# TerB minibinder: interface notes from sequential substitutions

The target is the tellurite resistance protein TerB from Aestuariispira; the sequence shown may be one domain of it. The binder is a 90-residue minibinder.

Target: MLMELVDDLRLALERLKHRPFLEAAMATAALVAHSDGVVRLSERTRLDDILETLDLLKIYDVHDAVDLFNRYVDRLETDGGAAVEDALNDIARVSENPEEADLLVRVGMAISCADGDFEEGERRILKQICLTLHLPSENYLVAACSR

Starting binder: SRRRYFKALAIAFGLIFIYAFIEAAGIVNAEEQFEKAEEQIVEALKNSEDGDVKLTFEFESKDGTTYYLDFDASENTIRLSVREEDEEDQ

Here is the predicted structure of the unmutated complex.
């Protein structure tokens, strides 16, 4: 029974290992995280263990994901609007998969809410992500940062 | 800013993992349970100033099994628990 769950979890995660999804997920995280740099959360945020657990299960290559994320962030810092357009184009590659698209928007929402402020820049980029993914932004943004 | 970026990565992978877990385990009311997990993660990270984040997610599968997913930043551990034997108190 537990072994069957592990096998099913591995299969579910393998569907999310496809390169276009990984790139879209890292692009989403970078766009949202980059949109607000003024006030950061606690210096001692301790969620690195989730990444370490995923690496131990050999489900994700955490180093590849971090490298992708850093590449998107570096481009956003140097190329501004062109980098945003490129990131959105990479996100668009998963628009044909509704489950992956829904997950990406929810990831972006959670990142935005965890910063403590749902600023205009984050709202705008999340709307662009929803448009790119053919998702109705009002279904996601209305519930934004609910208690 | 390095902490903010690590935080974004942790959220992304955490939610992706929980999403996959909910699908794999056949969790009852999957969308509602995922939304509850989202709220817990956001609340913990929004209020975390000292890095001592402890989260427990409780999910019930369609076959009656209850799963616990425990995250404890102070011990740097993430544990999936199935301690609740799905043999009904027997």
């Amino acid at each position: 029974m537990l072994m069957e769950l592990v096998d099913d979890l591995r299969l579910a995660l393998e569907r999310l290992k496809h390169r276009p999804f990984l790139e879209a997920a890292m692009a989403t995280a970078a766009l949202v995280a980059h949109s607000d740099g003024v006030v950061r959360l606690s210096e001692r945020t301790r969620l690195d263990d989730i990444l370490e657990t995923l690496d131990l299960l050999k489900i994700y290559d955490v180093h590849d994901a971090v490298d992708l994320f850093n590449r998107y962030v570096d481009r956003l810092e140097t190329d501004g609007g062109a980098a945003v357009e490129d990131a959105l184009n990479d996100i668009a590659r998963v628009s044909e998969n509704p489950e992956e698209a829904d997950l990406l928007v929810r990831v972006g929402m959670a990142i935005s809410c965890a910063d403590g402020d749902f600023e205009e820049g984050e709202r705008r980029i999340l709307k662009q992500i929803c448009l790119t993914l053919h998702l109705p932004s009002e279904n996601y943004l209305v519930a934004a940062c609910s208690r | 800013s390095r902490r903010r970026y690590f935080k974004a990565l942790a959220i992304a992978f955490g939610l992706i993992f929980i999403y996959a877990f909910i699908e794999a385990a056949g969790i009852v009311n999957a969308e509602e349970q995922f939304e509850k997990a989202e709220e817990q993660i956001v609340e913990a990270l929004k209020n975390s100033e000292d890095g001592d984040v402890k989260l427990t997610f409780e999910f019930e599968s369609k076959d009656g099994t209850t799963y616990y997913l425990d995250f404890d930043a102070s011990e740097n551990t993430i544990r999936l628990s199935v301690r609740e034997e799905d043999e009904e108190d027997q």

Every structure described here is a computer model, and each stated effect on binding comes from a computed interface score, not from an experiment.

The modelled site is mostly helical. Its center is greasy, lined by target residues such as L5, L9, L47, F69, L103 and I111. Charged residues sit around it, including D8, R15, D36, E99, R106 and D115. Binder helix 1 lies along the greasy center, with F13, F17 and F21 among its contacts, while R4 hydrogen-bonds to the backbone of A33. Helix 2 places E31 and E35 by R106, and strands 2 and 3 add contacts at the edge. Each mutant below is compared with the reference, the best design so far.

## 1. Y19H and E23Q

Y19H and E23Q, both on helix 1, are together computed to be neutral, so the reference stays as it is. Y19 packs against the target's L16 and L103; H19 keeps only L103. E23 pairs with R15 but lies near the like-charged E99, and Q23 trades that salt bridge for a hydrogen bond to E99. Relief from the E99 repulsion may offset the lost contacts.

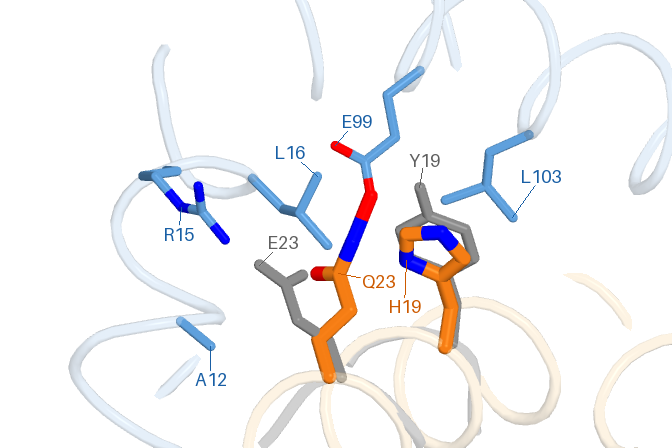
Y19H and E23Q near target residues R15, L16, E99 and L103, with old side chains in gray, new ones in orange and the target in blue. These views use one predicted model apiece and draw its polar contacts as dashes; the text goes by what most predictions agree on, which may be fewer bonds.

## 2. R4H and I11W

The second mutant combines two helix 1 substitutions, R4H and I11W, and is computed to be unfavorable. In the reference, R4 bonds to the A33 backbone and lies against D36, while I11 packs on A110 and I111. The mutant's interface is not modelled with confidence, so its new contacts cannot be read. One plausible inference is that tryptophan is too bulky for the space isoleucine fills. The reference is unchanged.

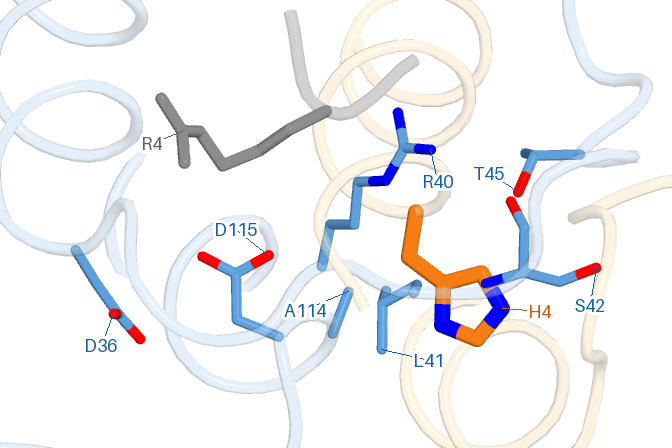
R4H laid onto the earlier design's pose, with target residues D36, R40 and D115 among those drawn.

## 3. A10Y and A73G

A10Y on helix 1 and A73G on strand 2 are jointly computed to be favorable, and both are carried into the new reference. A10 only grazes L47, whereas Y10 packs against L54 and L56. Position 73 has no steady contact before and only a slight touch on T53 after. Elsewhere, F6 gains I50 and R4 loses D36. The added aromatic surface at position 10 probably helps, though the pair is not separated.

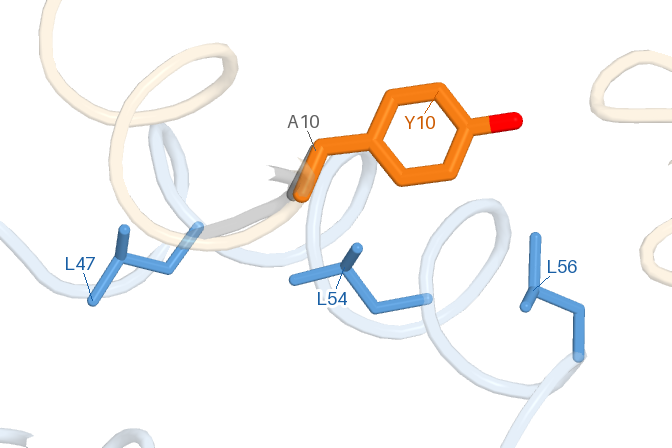
A10Y beside target residues L47, L54 and L56.

## 4. R4K and A24R

With R4K and A24R, helix 1 gains one lysine and one arginine; the mutant is computed to be unfavorable and is not kept. K4 retains the A33 backbone hydrogen bond and the D36 salt bridge but loses those R4 makes with D115 and E122. A24 packs on D8 and L9; R24 keeps D8, swaps L9 for A12, and comes close to R15. Repulsion between those two arginines is a likely cost, and E23 also loses its salt bridge with R15.

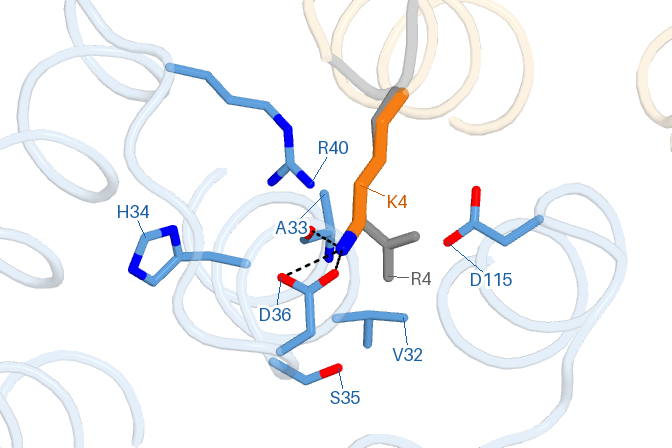
R4K near target residues A33, D36 and D115.

## 5. F21W and F34N

F21W on helix 1 and F34N on helix 2 are computed to be strongly unfavorable together, leaving the reference in place. F21 packs on L5 and L9, and F34 on L103 and R106. No trustworthy pose exists for the mutant, so the replacement contacts are unknown. Polar asparagine is a poor substitute for phenylalanine against L103, which may account for part of the loss.

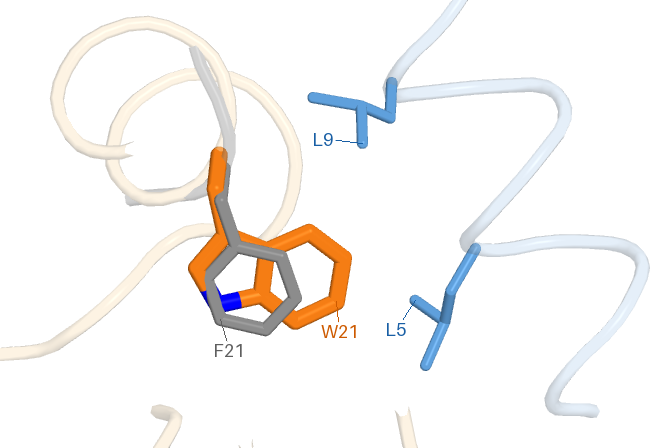
F21W at target residues L5 and L9.

## 6. F6Y and I11Y

Two tyrosines enter helix 1 through F6Y and I11Y, and the result is computed to be strongly unfavorable. F6 packs on I50 in the reference, and I11 on A110 and I111. The mutant's pose is too uncertain to interpret contact by contact. The inference is that a polar hydroxyl suits these greasy surroundings badly. Neither substitution is retained.

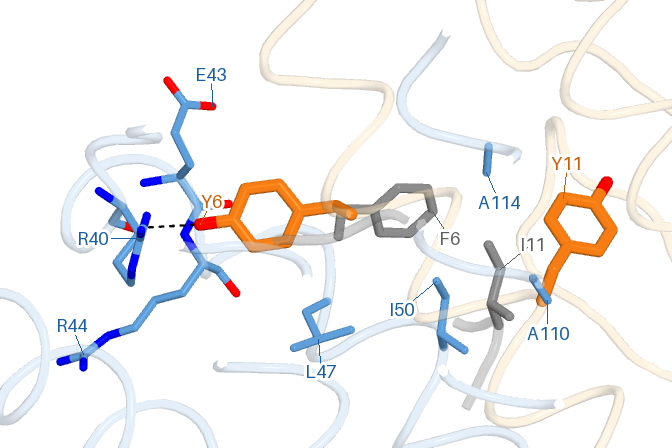
F6Y and I11Y, with target residues L47, I50 and A110 among those drawn.

## 7. I16L and L80F

I16L on helix 1 and L80F on strand 3 are computed to be favorable as a pair, and both join the reference. I16 packs on the target's L16, F21 and Y60; the binder's new L16 keeps F21 and gains L103. L80 packs on L2 and L5, while F80 lightly touches E52, T53 and L54. F13 gains V66 but loses M26, as does L9. With gains and losses mixed, the contacts do not clearly explain the improvement.

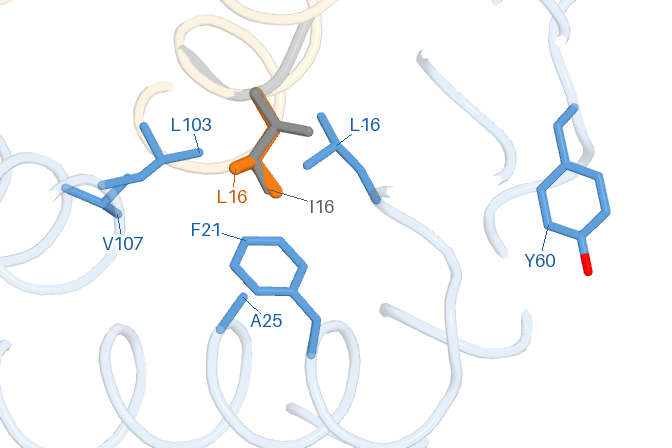
I16L among target residues L16, F21, Y60 and L103.

## 8. S1A and L9D

The mutant with S1A at the N-terminus and L9D on helix 1 is computed to be strongly unfavorable, so the reference stands. Position 1 makes only a faint contact, shifting from V39 to V38. L9 packs on L47 and F69; D9 keeps L47 alone. Y5 also loses A33, V73 and its hydrogen bond to H34. A charged aspartate in a greasy pocket is the likely main problem.

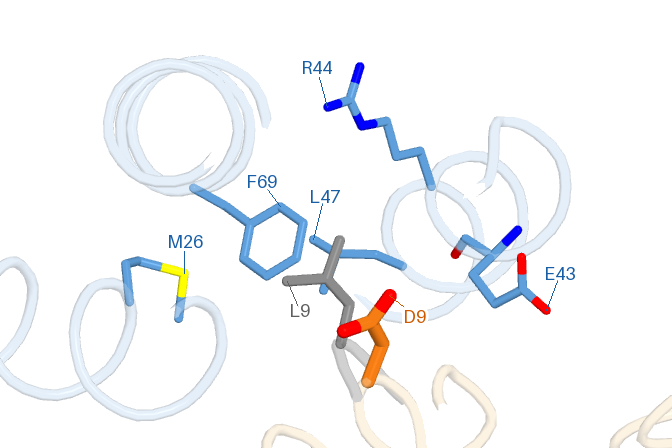
L9D near target residues M26, L47 and F69.

## 9. A24Y and A25E

Neighboring helix 1 substitutions A24Y and A25E are computed to be strongly unfavorable, and neither is carried forward. A24 packs on D8 and L9. Y24 gains a hydrogen bond to D8 and packs on A12, but loses L9. A25 merely grazes L5, and E25 brings a negative charge close to D8. That repulsion probably outweighs the new hydrogen bond. F21 also loses its packing on L5.

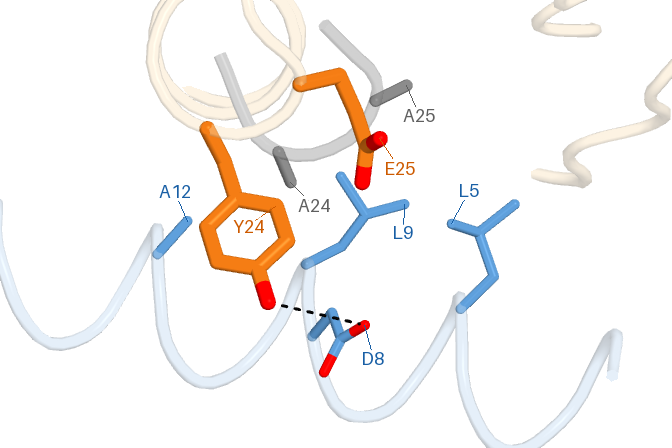
A24Y and A25E beside target residues L5, D8, L9 and A12.

## 10. E38R and T65V

E38R on helix 2 and T65V on strand 2 are computed to be strongly unfavorable in combination; the reference does not change. E38 packs on R106 and forms a salt bridge with it. R38 still packs there and adds A110, but now sets positive charge against positive charge. This reversal is the likeliest cause, since T65 only brushes M1 and V65 touches nothing steadily.

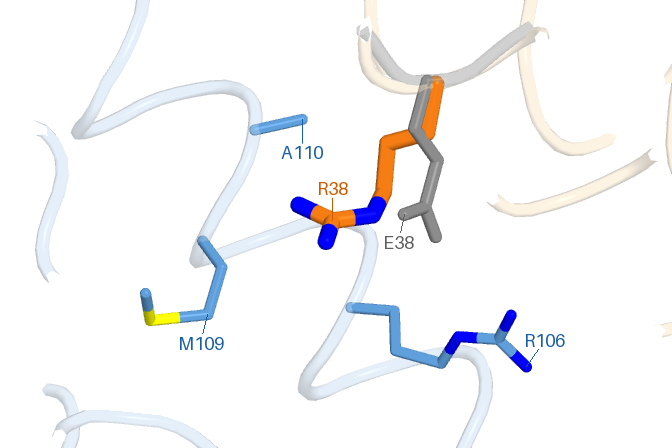
E38R at target residues R106, M109 and A110.

## 11. N76S and D89N

Two loop substitutions, N76S and D89N, are computed to be neutral, and the reference is kept. N76 lightly touches D49 and I50, and S76 loses even that. Position 89 has no steady contact in either version. The small effect fits the small role both residues play, although F6 also loses packing on L47.

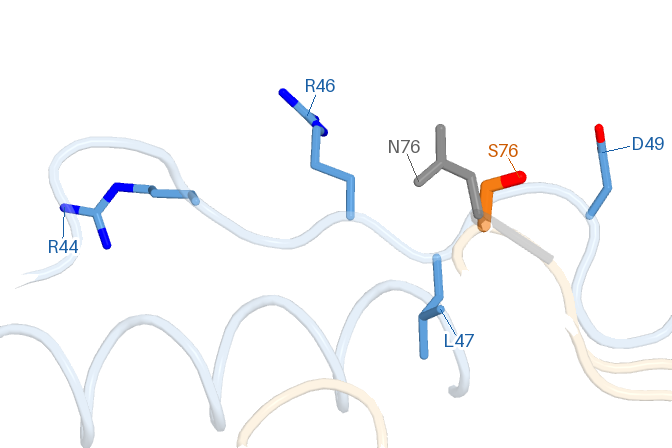
N76S near target residues R46, L47 and D49.

## 12. T77F and F80E

On strand 3, T77F and F80E are computed to be strongly unfavorable together, and both are dropped. T77 brushes D49, I50 and L51; F80 makes similarly light contact with E52, T53 and L54. The mutant has no reliable pose. A glutamate at position 80 would put negative charge near E52 and D55, a possible source of repulsion, but the share of each substitution is unknown.

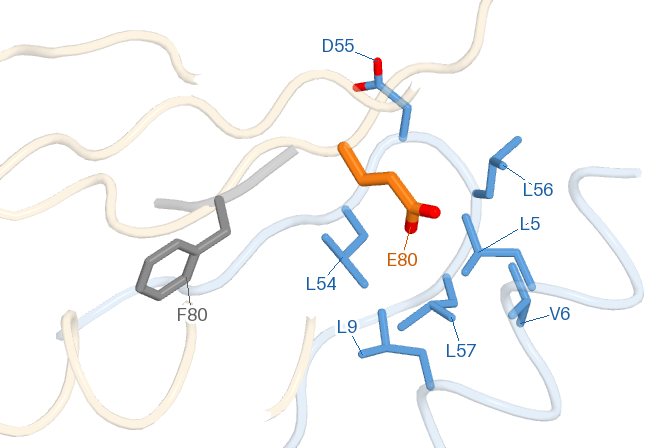
F80E laid onto the earlier design's pose, with target residues L54, D55 and L56 among those drawn.

## 13. R4E and A8V

R4E and A8V, one helical turn apart on helix 1, are computed to be unfavorable, and the reference remains. R4 bonds to the A33 backbone, packs on A33 and D36, and pairs with D115; E4 has no steady contact. V8 keeps F69 and I111 and adds A29 and A33, so it loses no packing of its own. The acid at position 4, facing D36 and D115, is the more evident fault. Y5 also loses A33, H34 and V73.

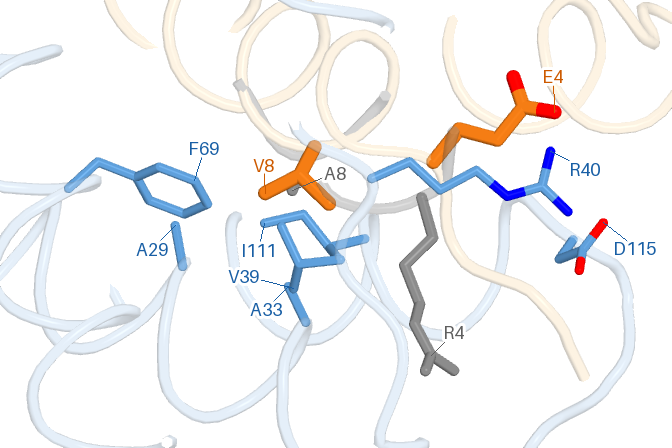
R4E and A8V around target residues A33, F69, I111 and D115.

## 14. A8K and L45I

A8K on helix 1 with L45I on helix 2 is computed to be strongly unfavorable and is not adopted. A8 packs on F69 and I111. K8 keeps I111, adds A33 and forms salt bridges with D36 and D115, but gives up F69, while R4 loses its own D115 salt bridge. The new lysine seems to compete with R4 for the same acid. L45 barely meets A114, and I45 has no steady contact.

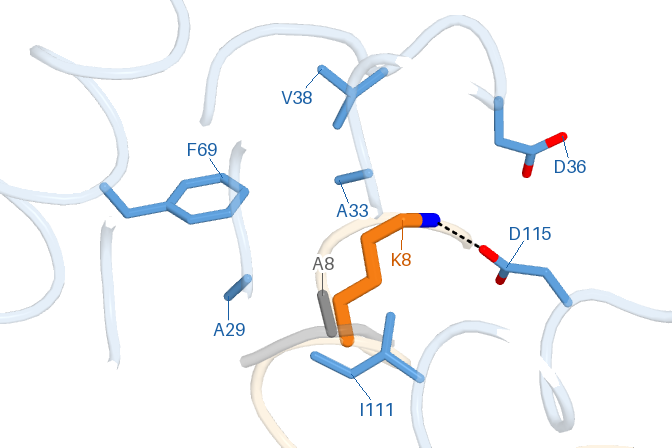
A8K near target residues A33, D36, F69 and D115.

## 15. F34A and E43Q

Helix 2 carries both F34A and E43Q in this mutant, which is computed to be strongly unfavorable; the reference is retained. F34 packs on L103 and R106, whereas A34 only grazes R106. Position 43 has no steady contact before or after. Losing the large aromatic side chain is the probable reason, and new contacts from F17 to L57 and Y19 to R106 do not make up for it.

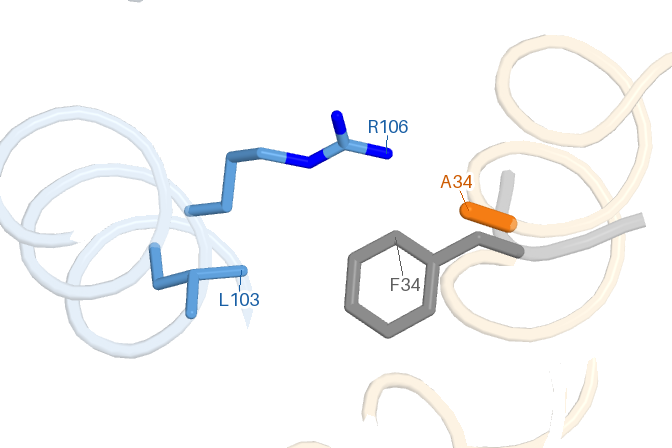
F34A at target residues L103 and R106.

## 16. R4K and F13Y

R4K returns, now with F13Y, also on helix 1, and the pair is computed to be strongly unfavorable. Neither enters the reference. K4 loses R4's backbone hydrogen bond and its D115 salt bridge, keeping only light touches. F13 packs on V62, A65 and V66, but Y13 holds V62 alone. The added hydroxyl is probably unwelcome in that greasy pocket, though the two losses cannot be weighed separately.

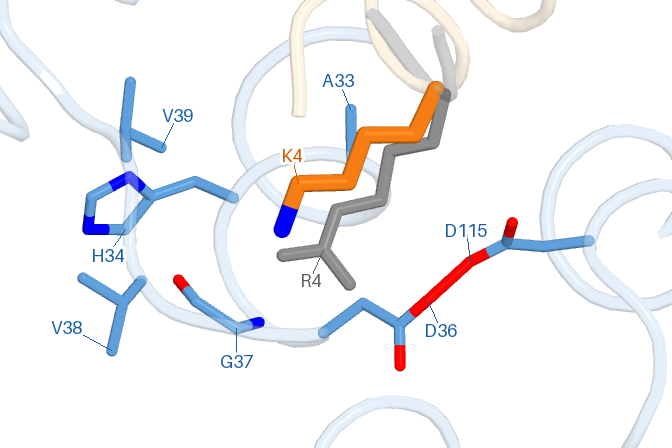
R4K among target residues A33, H34, D36 and D115.

## 17. A8K and E43K

A second mutant with A8K, this time alongside E43K on helix 2, is again computed to be strongly unfavorable, so the reference holds. K8 forms a salt bridge with D115 and packs on A33 and I111, but loses F69. Y5 loses its hydrogen bond to H34, and F13 loses V62 and V66. The salt bridge apparently does not repay the lost greasy packing. Position 43 makes no steady contact in either form.

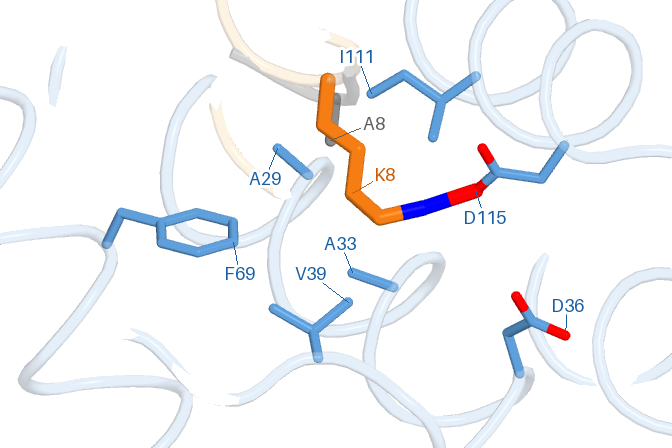
A8K beside target residues A33, F69, I111 and D115.

## 18. A25F and E84Y

A25F on helix 1 and E84Y on strand 3 are computed to be strongly unfavorable together, and the reference is unaltered. A25 just grazes L5, while F25 packs on it firmly; F21, however, loses that same residue. The larger side chain may simply displace F21. E84 packs on L2, and Y84 has no steady contact.

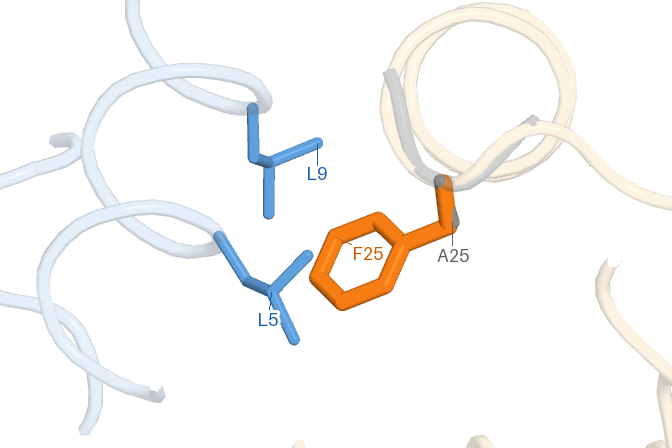
A25F near target residues L5 and L9.

## 19. E35S and E75P

E35S on helix 2 and E75P in a loop are computed to be favorable as a pair, and both enter the reference. E35 barely touches R106, whereas S35 hydrogen-bonds to it. Position 75 has no steady contact in either form. F13 regains M26, and F6 loses L47. The new hydrogen bond is a reasonable explanation, but any contribution from proline is unresolved.

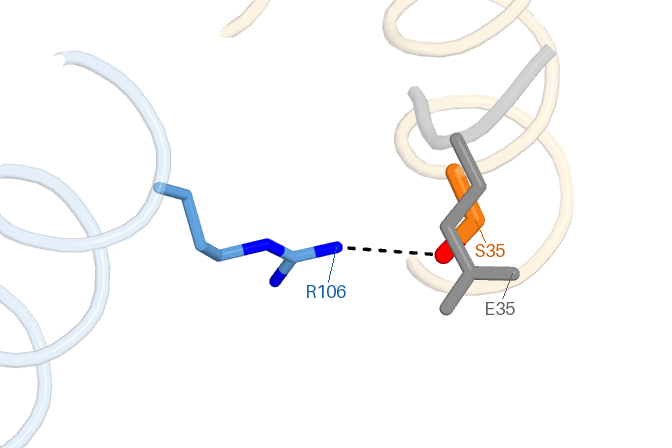
E35S at target residue R106.

## Final design

The last reference is the overall best. It carries A10Y, A73G, I16L, L80F, E35S and E75P, and is computed to be far more favorable than the starting design.

Final binder: SRRRYFKALYIAFGLLFIYAFIEAAGIVNAEEQFSKAEEQIVEALKNSEDGDVKLTFEFESKDGTTYYLDFDGSPNTIRFSVREEDEEDQ

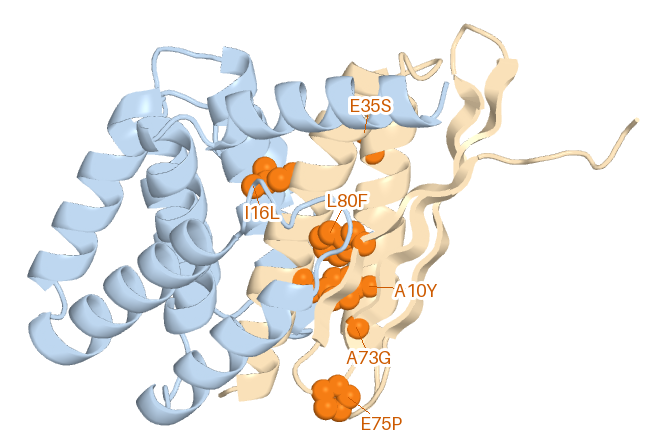
The whole final complex, with the target in pale blue, the binder in pale orange and the side chains that differ from the start as orange spheres.

## What this target wants from a binder

The predictions favor a helix 1 with a greasy face. Leucine at position 9, isoleucine at 11, and phenylalanine at 6, 13 and 21 each belong to a reference that outranks every mutant altering them. Polar or charged replacements look risky here, as does extra bulk at 11 or 21, though each was tested alongside another substitution.

Position 4 favors arginine, placed to reach the A33 backbone and the acids D36 and D115. Histidine, glutamate and lysine all appear in unfavorable mutants, so positive charge alone does not seem sufficient. Small alanines suit positions 8, 24 and 25, where larger side chains fare poorly even when they gain contacts.

On helix 2, phenylalanine at 34 is favored against L103 and R106. E31 and E38 supply negative charge to R106, and reversing the charge at 38 looks costly. Serine at 35 can add a hydrogen bond there.

Tyrosine at 10, leucine at 16 and phenylalanine at 80 come from favorable pairs, so their separate worth is uncertain. Y10's packing on L54 and L56 is also not among the steady contacts of the final model. Positions 19 and 23, and loop positions 76 and 89, appear more tolerant of the changes tried. Above all, the predictions advise against gaining one new contact at the expense of established greasy packing.